# Fitting a nanobody to a rhodanese domain

An arginine sits in a loop of our target, a bacterial rhodanese domain-containing protein, offering a binder both a positive charge and backbone groups for hydrogen bonds. The binder here is a nanobody.

Target: MHKTISTEELKKKLDARGADFILVDVLSKEKYAARHVPGAKNIPETPDYAKTFEAALQVPKETEIAVYCSSSTCHASVRAADTLEKAGYTNVLHYKDGIAGWEQAGLAFTPAE

Starting nanobody: QVQLVESGGSLVQPGGSLRLSCAASGRTYLINVVGWFRQAPGKEREFVAAIEWDGGSTNYADSAKGRFTLSRDNTKNTVYLQMNSLKPDDTAVYYCAAMRYGPPSPRPEDYDYWGQGTQVTVSS

A model of the two together, with the target as the first chain:
Amino acid sequence: MHKTISTEELKKKLDARGADFILVDVLSKEKYAARHVPGAKNIPETPDYAKTFEAALQVPKETEIAVYCSSSTCHASVRAADTLEKAGYTNVLHYKDGIAGWEQAGLAFTPAE
Amino acid sequence: QVQLVESGGSLVQPGGSLRLSCAASGRTYLINVVGWFRQAPGKEREFVAAIEWDGGSTNYADSAKGRFTLSRDNTKNTVYLQMNSLKPDDTAVYYCAAMRYGPPSPRPEDYDYWGQGTQVTVSS
């Protein structure tokens, strides 16, 4: 079981603008471009995710990282979190409610509208 | 921990074109949005345009729409502002700025890092 983060906790972290927190959308480039949580980086979940992640972000292993996909039934974010933990990342959070949870809370996406 | 350097500012005639560059260095993974602002003498800093680093979504001020185009080269950690059909009221110091979070914002207070500026002068 991965540590989880709620929509409210995630919004609080994003509003605080902390330098050592990184939010990652693991959906395809196309889905990310259509809409995503503001401030999220896009690193699509693939079988080689640890390698892809490390090539995209060169951050310390203790960096606080939250991952999400479309909803609580989307497995890509669980696989991404598991892969990062196995690769030695020690502070991985799962935003399991994802896009659906953000939308249900009435929060804005990028791009707007 | 992020450094931004603008370049490409110059003197041009009305109707001319310029391309400004904003090169980022340091902890560039902190950058989610790059924006351009400008300030003419005696005026407040004005939003020009902003682009999201990964998703490519953009926001353009009304004064820039149709004339200015943002692009990015992530392999060089650089954002470009292509300015066409330049007018005397485009004369200003142009600043590059970067945000860590949020959508491309027109508000200067949302930007965490700022460059030193590059002068653009449009005069016959």

Numbering runs sequentially along each chain, with no antibody scheme. All structures and binding effects are model predictions, so experiments could tell a different story.

That arginine is the target's Arg17, and the nanobody's CDR3 loop lies against it. CDR1 reaches the target's Asp20, Ile22 and Lys41, while CDR2 meets its Tyr32 and His36. Every mutation is in the nanobody, and each mutant is compared with the parent, the best design so far.

## Tyrosine in place of Arg100

Q: Arg100, in CDR3, hydrogen-bonds to the backbone of the target's Arg17. Does tyrosine reduce predicted affinity?

A: No, it leaves it about as is, and the parent stays. Tyrosine only grazes the target's Arg17 and Ala19, suggesting that the old bond is dispensable.

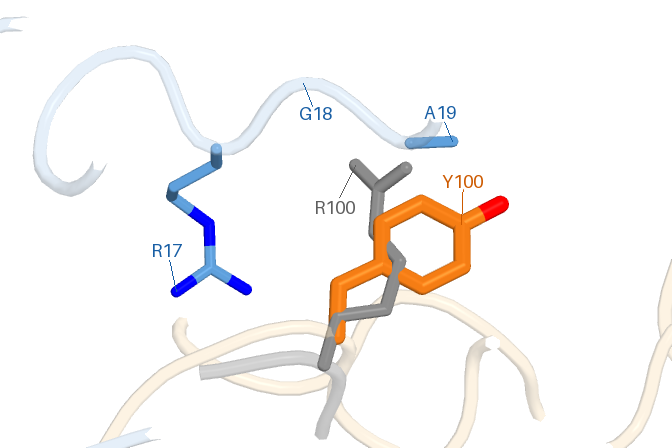
Tyrosine (new side chain, orange) in place of Arg100 (old, gray), beside the target's Arg17, Gly18 and Ala19 (blue). Throughout, dashed lines are the polar contacts of just the one model drawn; some don't hold up in repeat predictions, and the text doesn't count them.

## Asparagine in place of Arg100

Q: Would trading that same backbone-bonded arginine for asparagine be a gain or a loss?

A: A predicted gain, and this mutant becomes the parent. Asn100 just brushes the target's Arg17, Gly18 and Ala19, while neighboring Tyr101 now packs against the target's Phe21. A compact polar group may suit this loop.

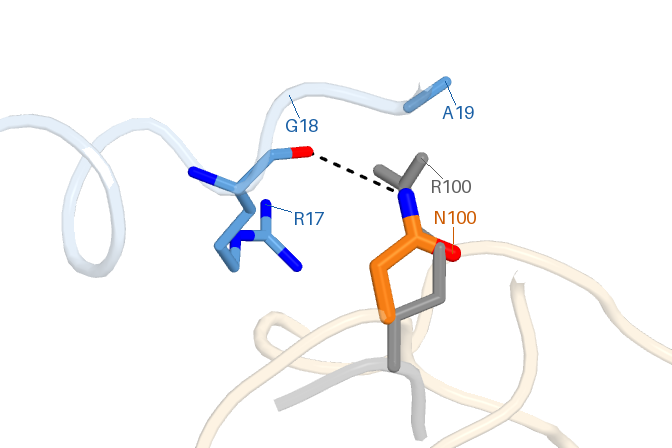
Asparagine in place of Arg100, near the target's Arg17, Gly18 and Ala19.

## Alanine in place of Asn100

Q: Asn100 rests lightly on the target's Arg17 loop. Can you tell me whether alanine affects binding?

A: It seems to: predicted binding weakens. Alanine only skims the target's Gly39, so smallness alone is apparently not enough.

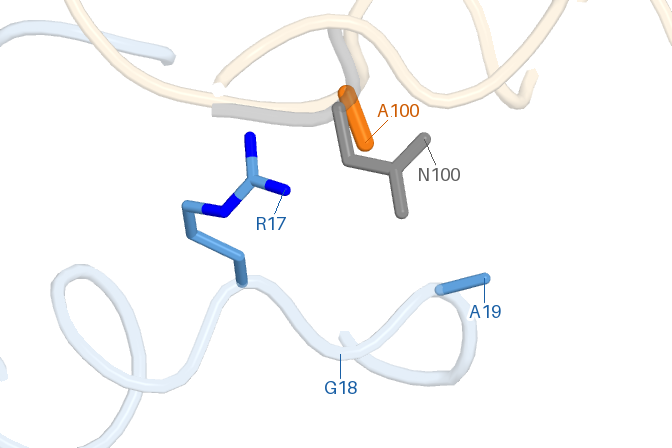
Alanine in place of Asn100, with the target's Arg17, Gly18 and Ala19.

## Glutamine in place of Ile31, tyrosine in place of Asn32

Q: In CDR1, Ile31 makes a backbone hydrogen bond with the target's Lys41, and Asn32 lies against its Gly39. Would you keep this double mutant or drop it?

A: Drop it; predicted binding suffers badly. No reliable bound arrangement emerges. Tyrosine may be too bulky here, but either mutation could be responsible.

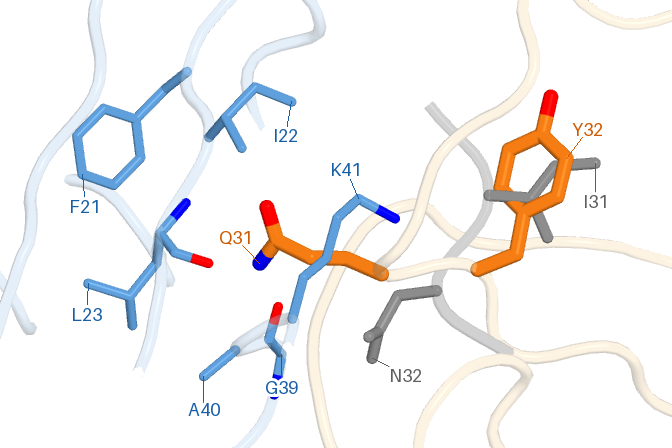
Glutamine in place of Ile31 and tyrosine in place of Asn32, overlaid on the parent's pose near the target's Gly39 and Lys41.

## Serine in place of Asp54

Q: Asp54, in CDR2, presses on the target's Tyr32 and hydrogen-bonds to its Asn42 backbone. Does serine impair binding?

A: No; predicted binding is left intact, and the parent stays. Serine loses the packing but keeps the bond, so the negative charge looks optional.

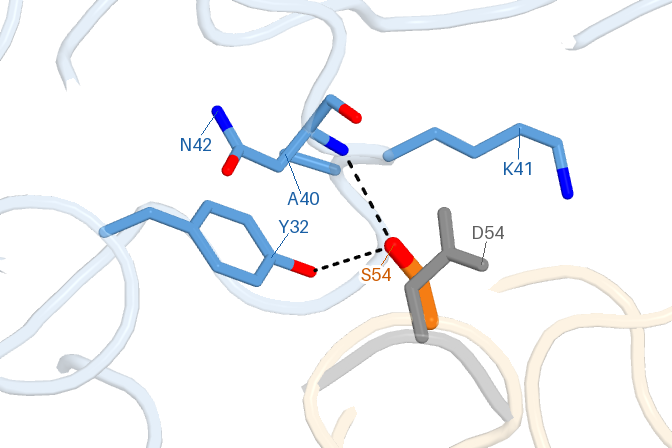
Serine in place of Asp54, near the target's Tyr32 and Asn42.

## Tyrosine in place of Gly55, lysine in place of Gly102

Q: Gly55 in CDR2 grazes the target's Tyr32, and Gly102 in CDR3 grazes its Pro38 and Gly39. Does replacing both reduce affinity?

A: Yes, predicted affinity falls sharply, and the nanobody cannot be placed with confidence. Either glycine may supply clearance or a backbone bend that larger residues cannot.

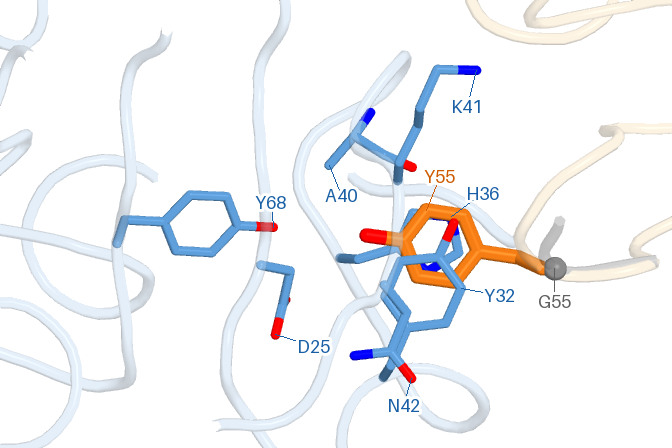
Tyrosine in place of Gly55, overlaid on the parent's pose near the target's Tyr32 and His36.

## Arginine in place of Tyr101

Q: Tyr101 packs against the target's Leu14, Arg17 and Phe21 and hydrogen-bonds to the backbone of Gly18 and Phe21. Would arginine be a gain or a loss?

A: A predicted gain, giving a new parent. Arg101 sits near the target's Arg17, a like-charge pairing that hardly explains the result. The benefit may come from elsewhere: Asn100 now bonds to the target's Ala19 backbone and Tyr29 packs on its Pro60, though Asp110 loses a backbone bond to Arg17.

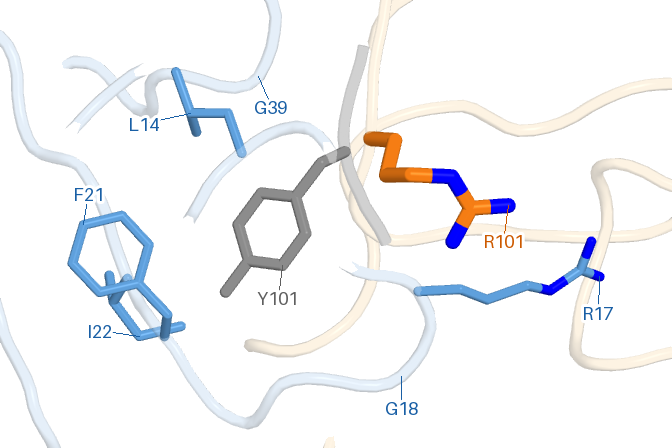
Arginine in place of Tyr101, among the target's Leu14, Arg17 and Phe21.

## Aspartate in place of Arg101

Q: Arg101 holds a positive charge near the target's Arg17. Does switching to negative aspartate affect binding?

A: It seems to: predicted binding weakens greatly, with no trustworthy pose. Opposite charges alone are evidently a poor guide here.

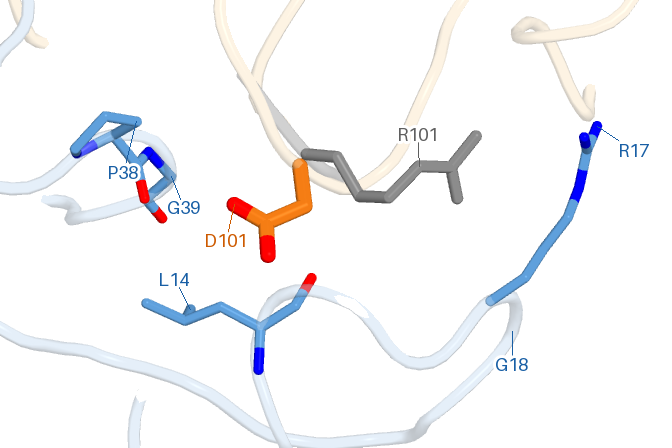
Aspartate in place of Arg101, overlaid on the parent's pose near the target's Arg17.

## Tyrosine in place of Arg101, alanine in place of Asp112

Q: Arg101 neighbors the target's Arg17, and Asp112, also in CDR3, forms a salt bridge with it. Would you keep this mutant or drop it?

A: Drop it; predicted binding suffers. Tyr101 packs on the target's Leu14, while Ala112 makes no lasting contact. Tyrosine already trails arginine at 101, so the salt bridge's own worth remains unclear.

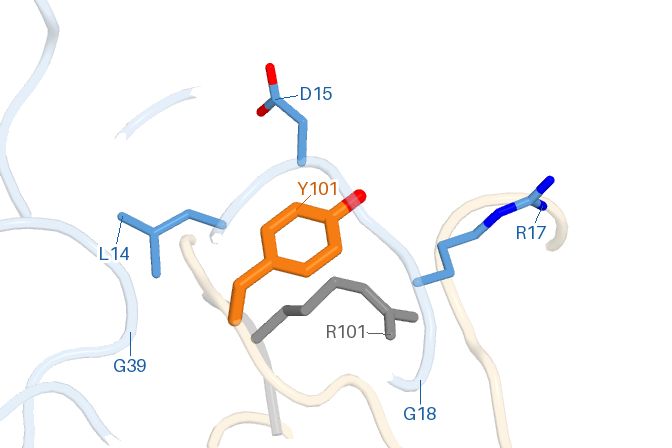
Tyrosine in place of Arg101, near the target's Leu14 and Arg17.

## Asparagine in place of Asp110

Q: Asp110, in CDR3, only brushes the target's Arg17. Does asparagine impair binding?

A: No; predicted binding holds about level, and the parent stays. Asn110 has no consistent target contact, so this charge probably contributes little.

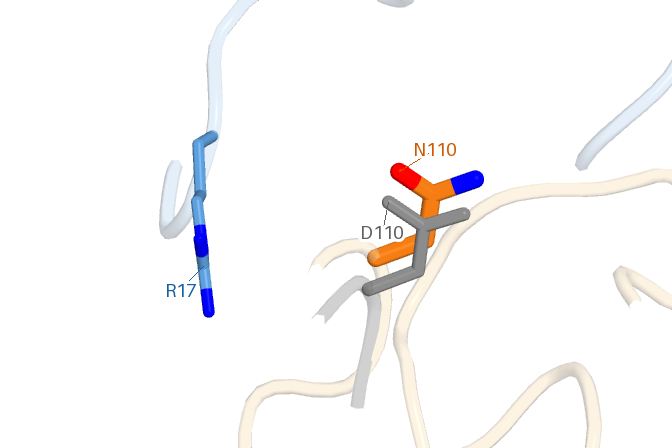
Asparagine in place of Asp110, with the target's Arg17.

## Leucine in place of Asn32

Q: The nanobody's Asn32 lies against the target's Gly39. Does leucine reduce affinity?

A: Yes, the predicted drop is large. Leucine packs on the target's Gly39 and Lys41, but Tyr29 loses the target's Pro60. A greasy side chain may be a poor match for this polar stretch of backbone.

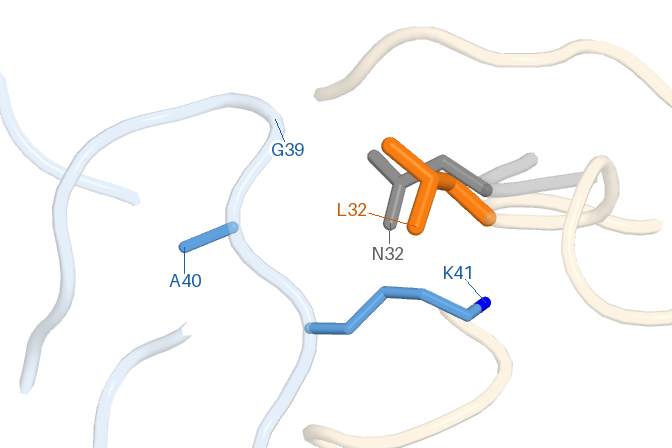
Leucine in place of Asn32, beside the target's Gly39 and Lys41.

## Serine in place of Arg101

Q: Arg101 reaches toward the target's Arg17. Would serine be a gain or a loss?

A: A predicted loss. Serine makes only glancing contact with the target's Gly39. With aspartate and tyrosine also behind, this position may prefer a long, flexible, positive side chain.

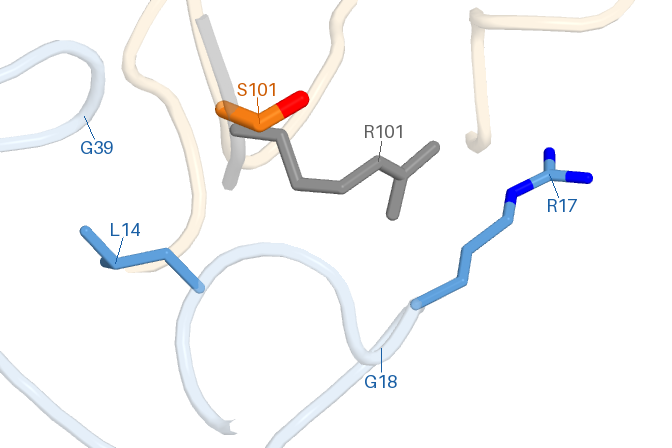
Serine in place of Arg101, with the target's Arg17 and Gly39.

## Isoleucine in place of Asn100

Q: Asn100 hydrogen-bonds to the target's Ala19 backbone. Can you tell me whether isoleucine affects binding?

A: It seems to: predicted binding weakens severely. Isoleucine's side chain cannot make that bond and merely grazes the target's Arg17 and Ala19. Other contacts reshuffle, with Tyr29 leaving the target's Pro60. As with alanine, the missing amide is a plausible cause.

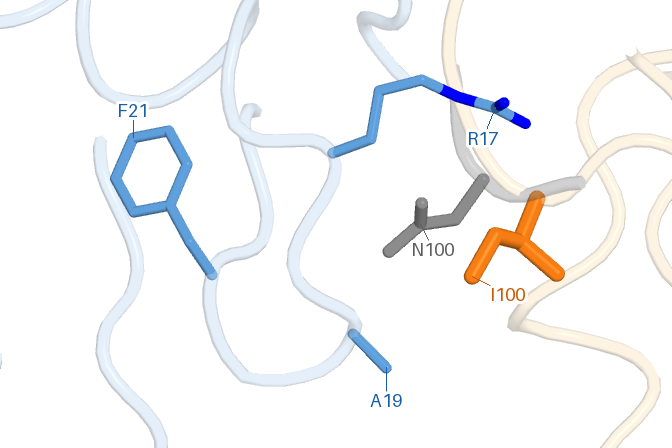
Isoleucine in place of Asn100, near the target's Arg17 and Ala19.

## Arginine in place of Tyr29

Q: Tyr29, in CDR1, packs on the target's Ile22, Leu57, Val59 and Pro60 and makes a backbone bond with Lys41. Would you keep an arginine here or drop it?

A: Drop it; predicted binding suffers. The backbone bond survives, but arginine packs only on the target's Gln58. That hydrophobic patch likely prefers the ring.

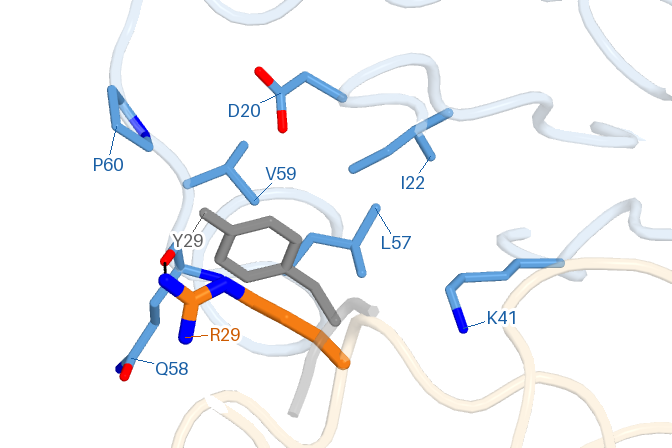
Arginine in place of Tyr29, near the target's Ile22, Leu57, Gln58, Val59 and Pro60.

## Alanine in place of Gly55

Q: Gly55 skims the target's Tyr32 and His36. Does alanine impair binding?

A: Yes, predicted binding is impaired. Alanine packs on the target's Tyr32 and Pro103 gains its Thr110, but Tyr29 loses its hold on Pro60 and Asn100 its bond to Ala19. Even a methyl group may nudge the nanobody out of position.

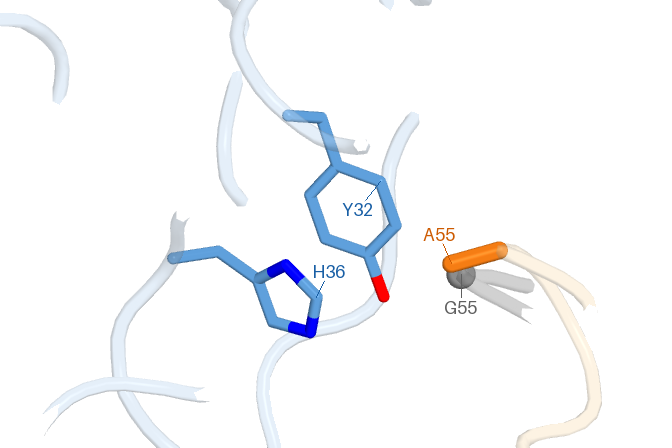
Alanine in place of Gly55, beside the target's Tyr32 and His36.

## Proline in place of both Asp54 and Asp110

Q: Asp54 contacts the target's Tyr32 and Asn42 backbone, while Asp110 brushes its Arg17. Do prolines reduce affinity?

A: Yes, they are predicted to reduce it. Pro54 packs on the target's Lys41 without the Asn42 bond, Pro110 makes a backbone bond with Arg17, and Asn100 switches its bond from the target's Ala19 to Gly18. Either rigid ring could be distorting its loop.

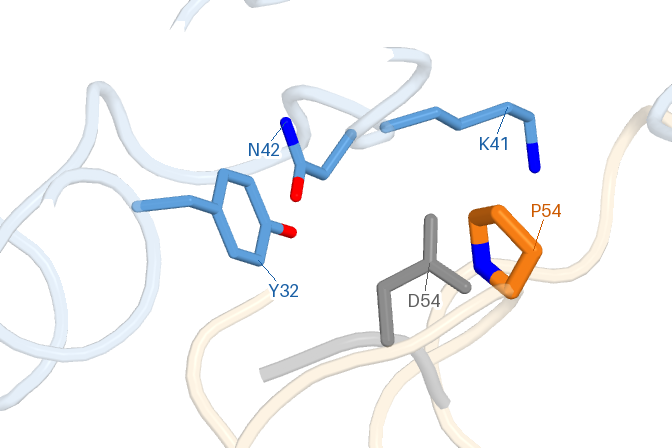
Proline in place of Asp54, near the target's Tyr32, Lys41 and Asn42.

## Leucine in place of Ser57, tyrosine in place of Glu109

Q: Ser57 in CDR2 grazes the target's Thr110 and Pro111, and Glu109 in CDR3 makes a backbone bond with its Arg17. Would this pair be a gain or a loss?

A: A predicted gain, and both mutations join the parent. The new leucine packs on the target's Pro111, Tyr109 keeps the backbone bond, and Pro103 settles against the target's Thr110. Added nonpolar contact is a plausible reason, though neither mutation is tested alone.

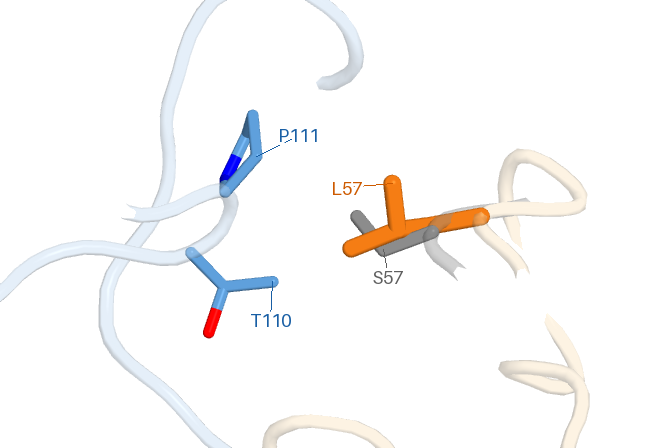
Leucine in place of Ser57, beside the target's Thr110 and Pro111.

## Glutamate in place of Asn100, asparagine in place of Arg101

Q: Asn100 bonds to the target's Ala19 backbone, and Arg101 packs against its Arg17. Does replacing both affect binding?

A: It seems to: predicted binding weakens drastically, leaving no credible pose. Both positions are sensitive on their own, so the blame cannot be divided.

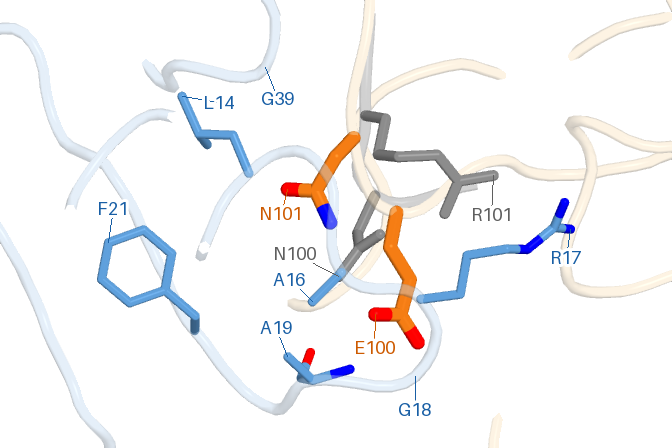
Glutamate in place of Asn100 and asparagine in place of Arg101, overlaid on the parent's pose near the target's Arg17 and Ala19.

## What this target wants

The best design carries Leu57, Asn100, Arg101 and Tyr109. It has a confidently modelled interface and is predicted to bind far better than the starting nanobody.

Final nanobody: QVQLVESGGSLVQPGGSLRLSCAASGRTYLINVVGWFRQAPGKEREFVAAIEWDGGLTNYADSAKGRFTLSRDNTKNTVYLQMNSLKPDDTAVYYCAAMNRGPPSPRPYDYDYWGQGTQVTVSS

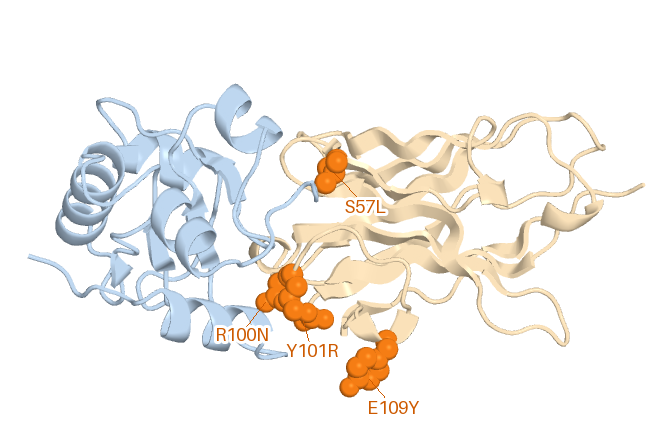
The final complex, with the target pale blue, the nanobody pale orange and side chains that differ from the start as orange spheres.

In CDR3, the predictions favor a compact amide at 100 by the target's Ala19 backbone and, despite the like charge, arginine at 101 by its Arg17. In CDR1, they favor an aromatic ring at 29 on the target's Ile22, Leu57, Val59 and Pro60, and polar asparagine at 32 against its Gly39. In CDR2, they favor glycine at 55 and accept either aspartate or serine bonding from 54 to the target's Asn42. Leucine at 57, on the target's Pro111, is favored together with tyrosine at 109.

The final model also retains salt bridges from Arg27 to the target's Asp20 and from Asp112 to its Arg17, plus a hydrogen bond from Glu52 to its His36, though none is tested alone.

The predictions argue against aliphatic side chains at 32 or 100, short ones at 101, a charge at 29 and added bulk at 55.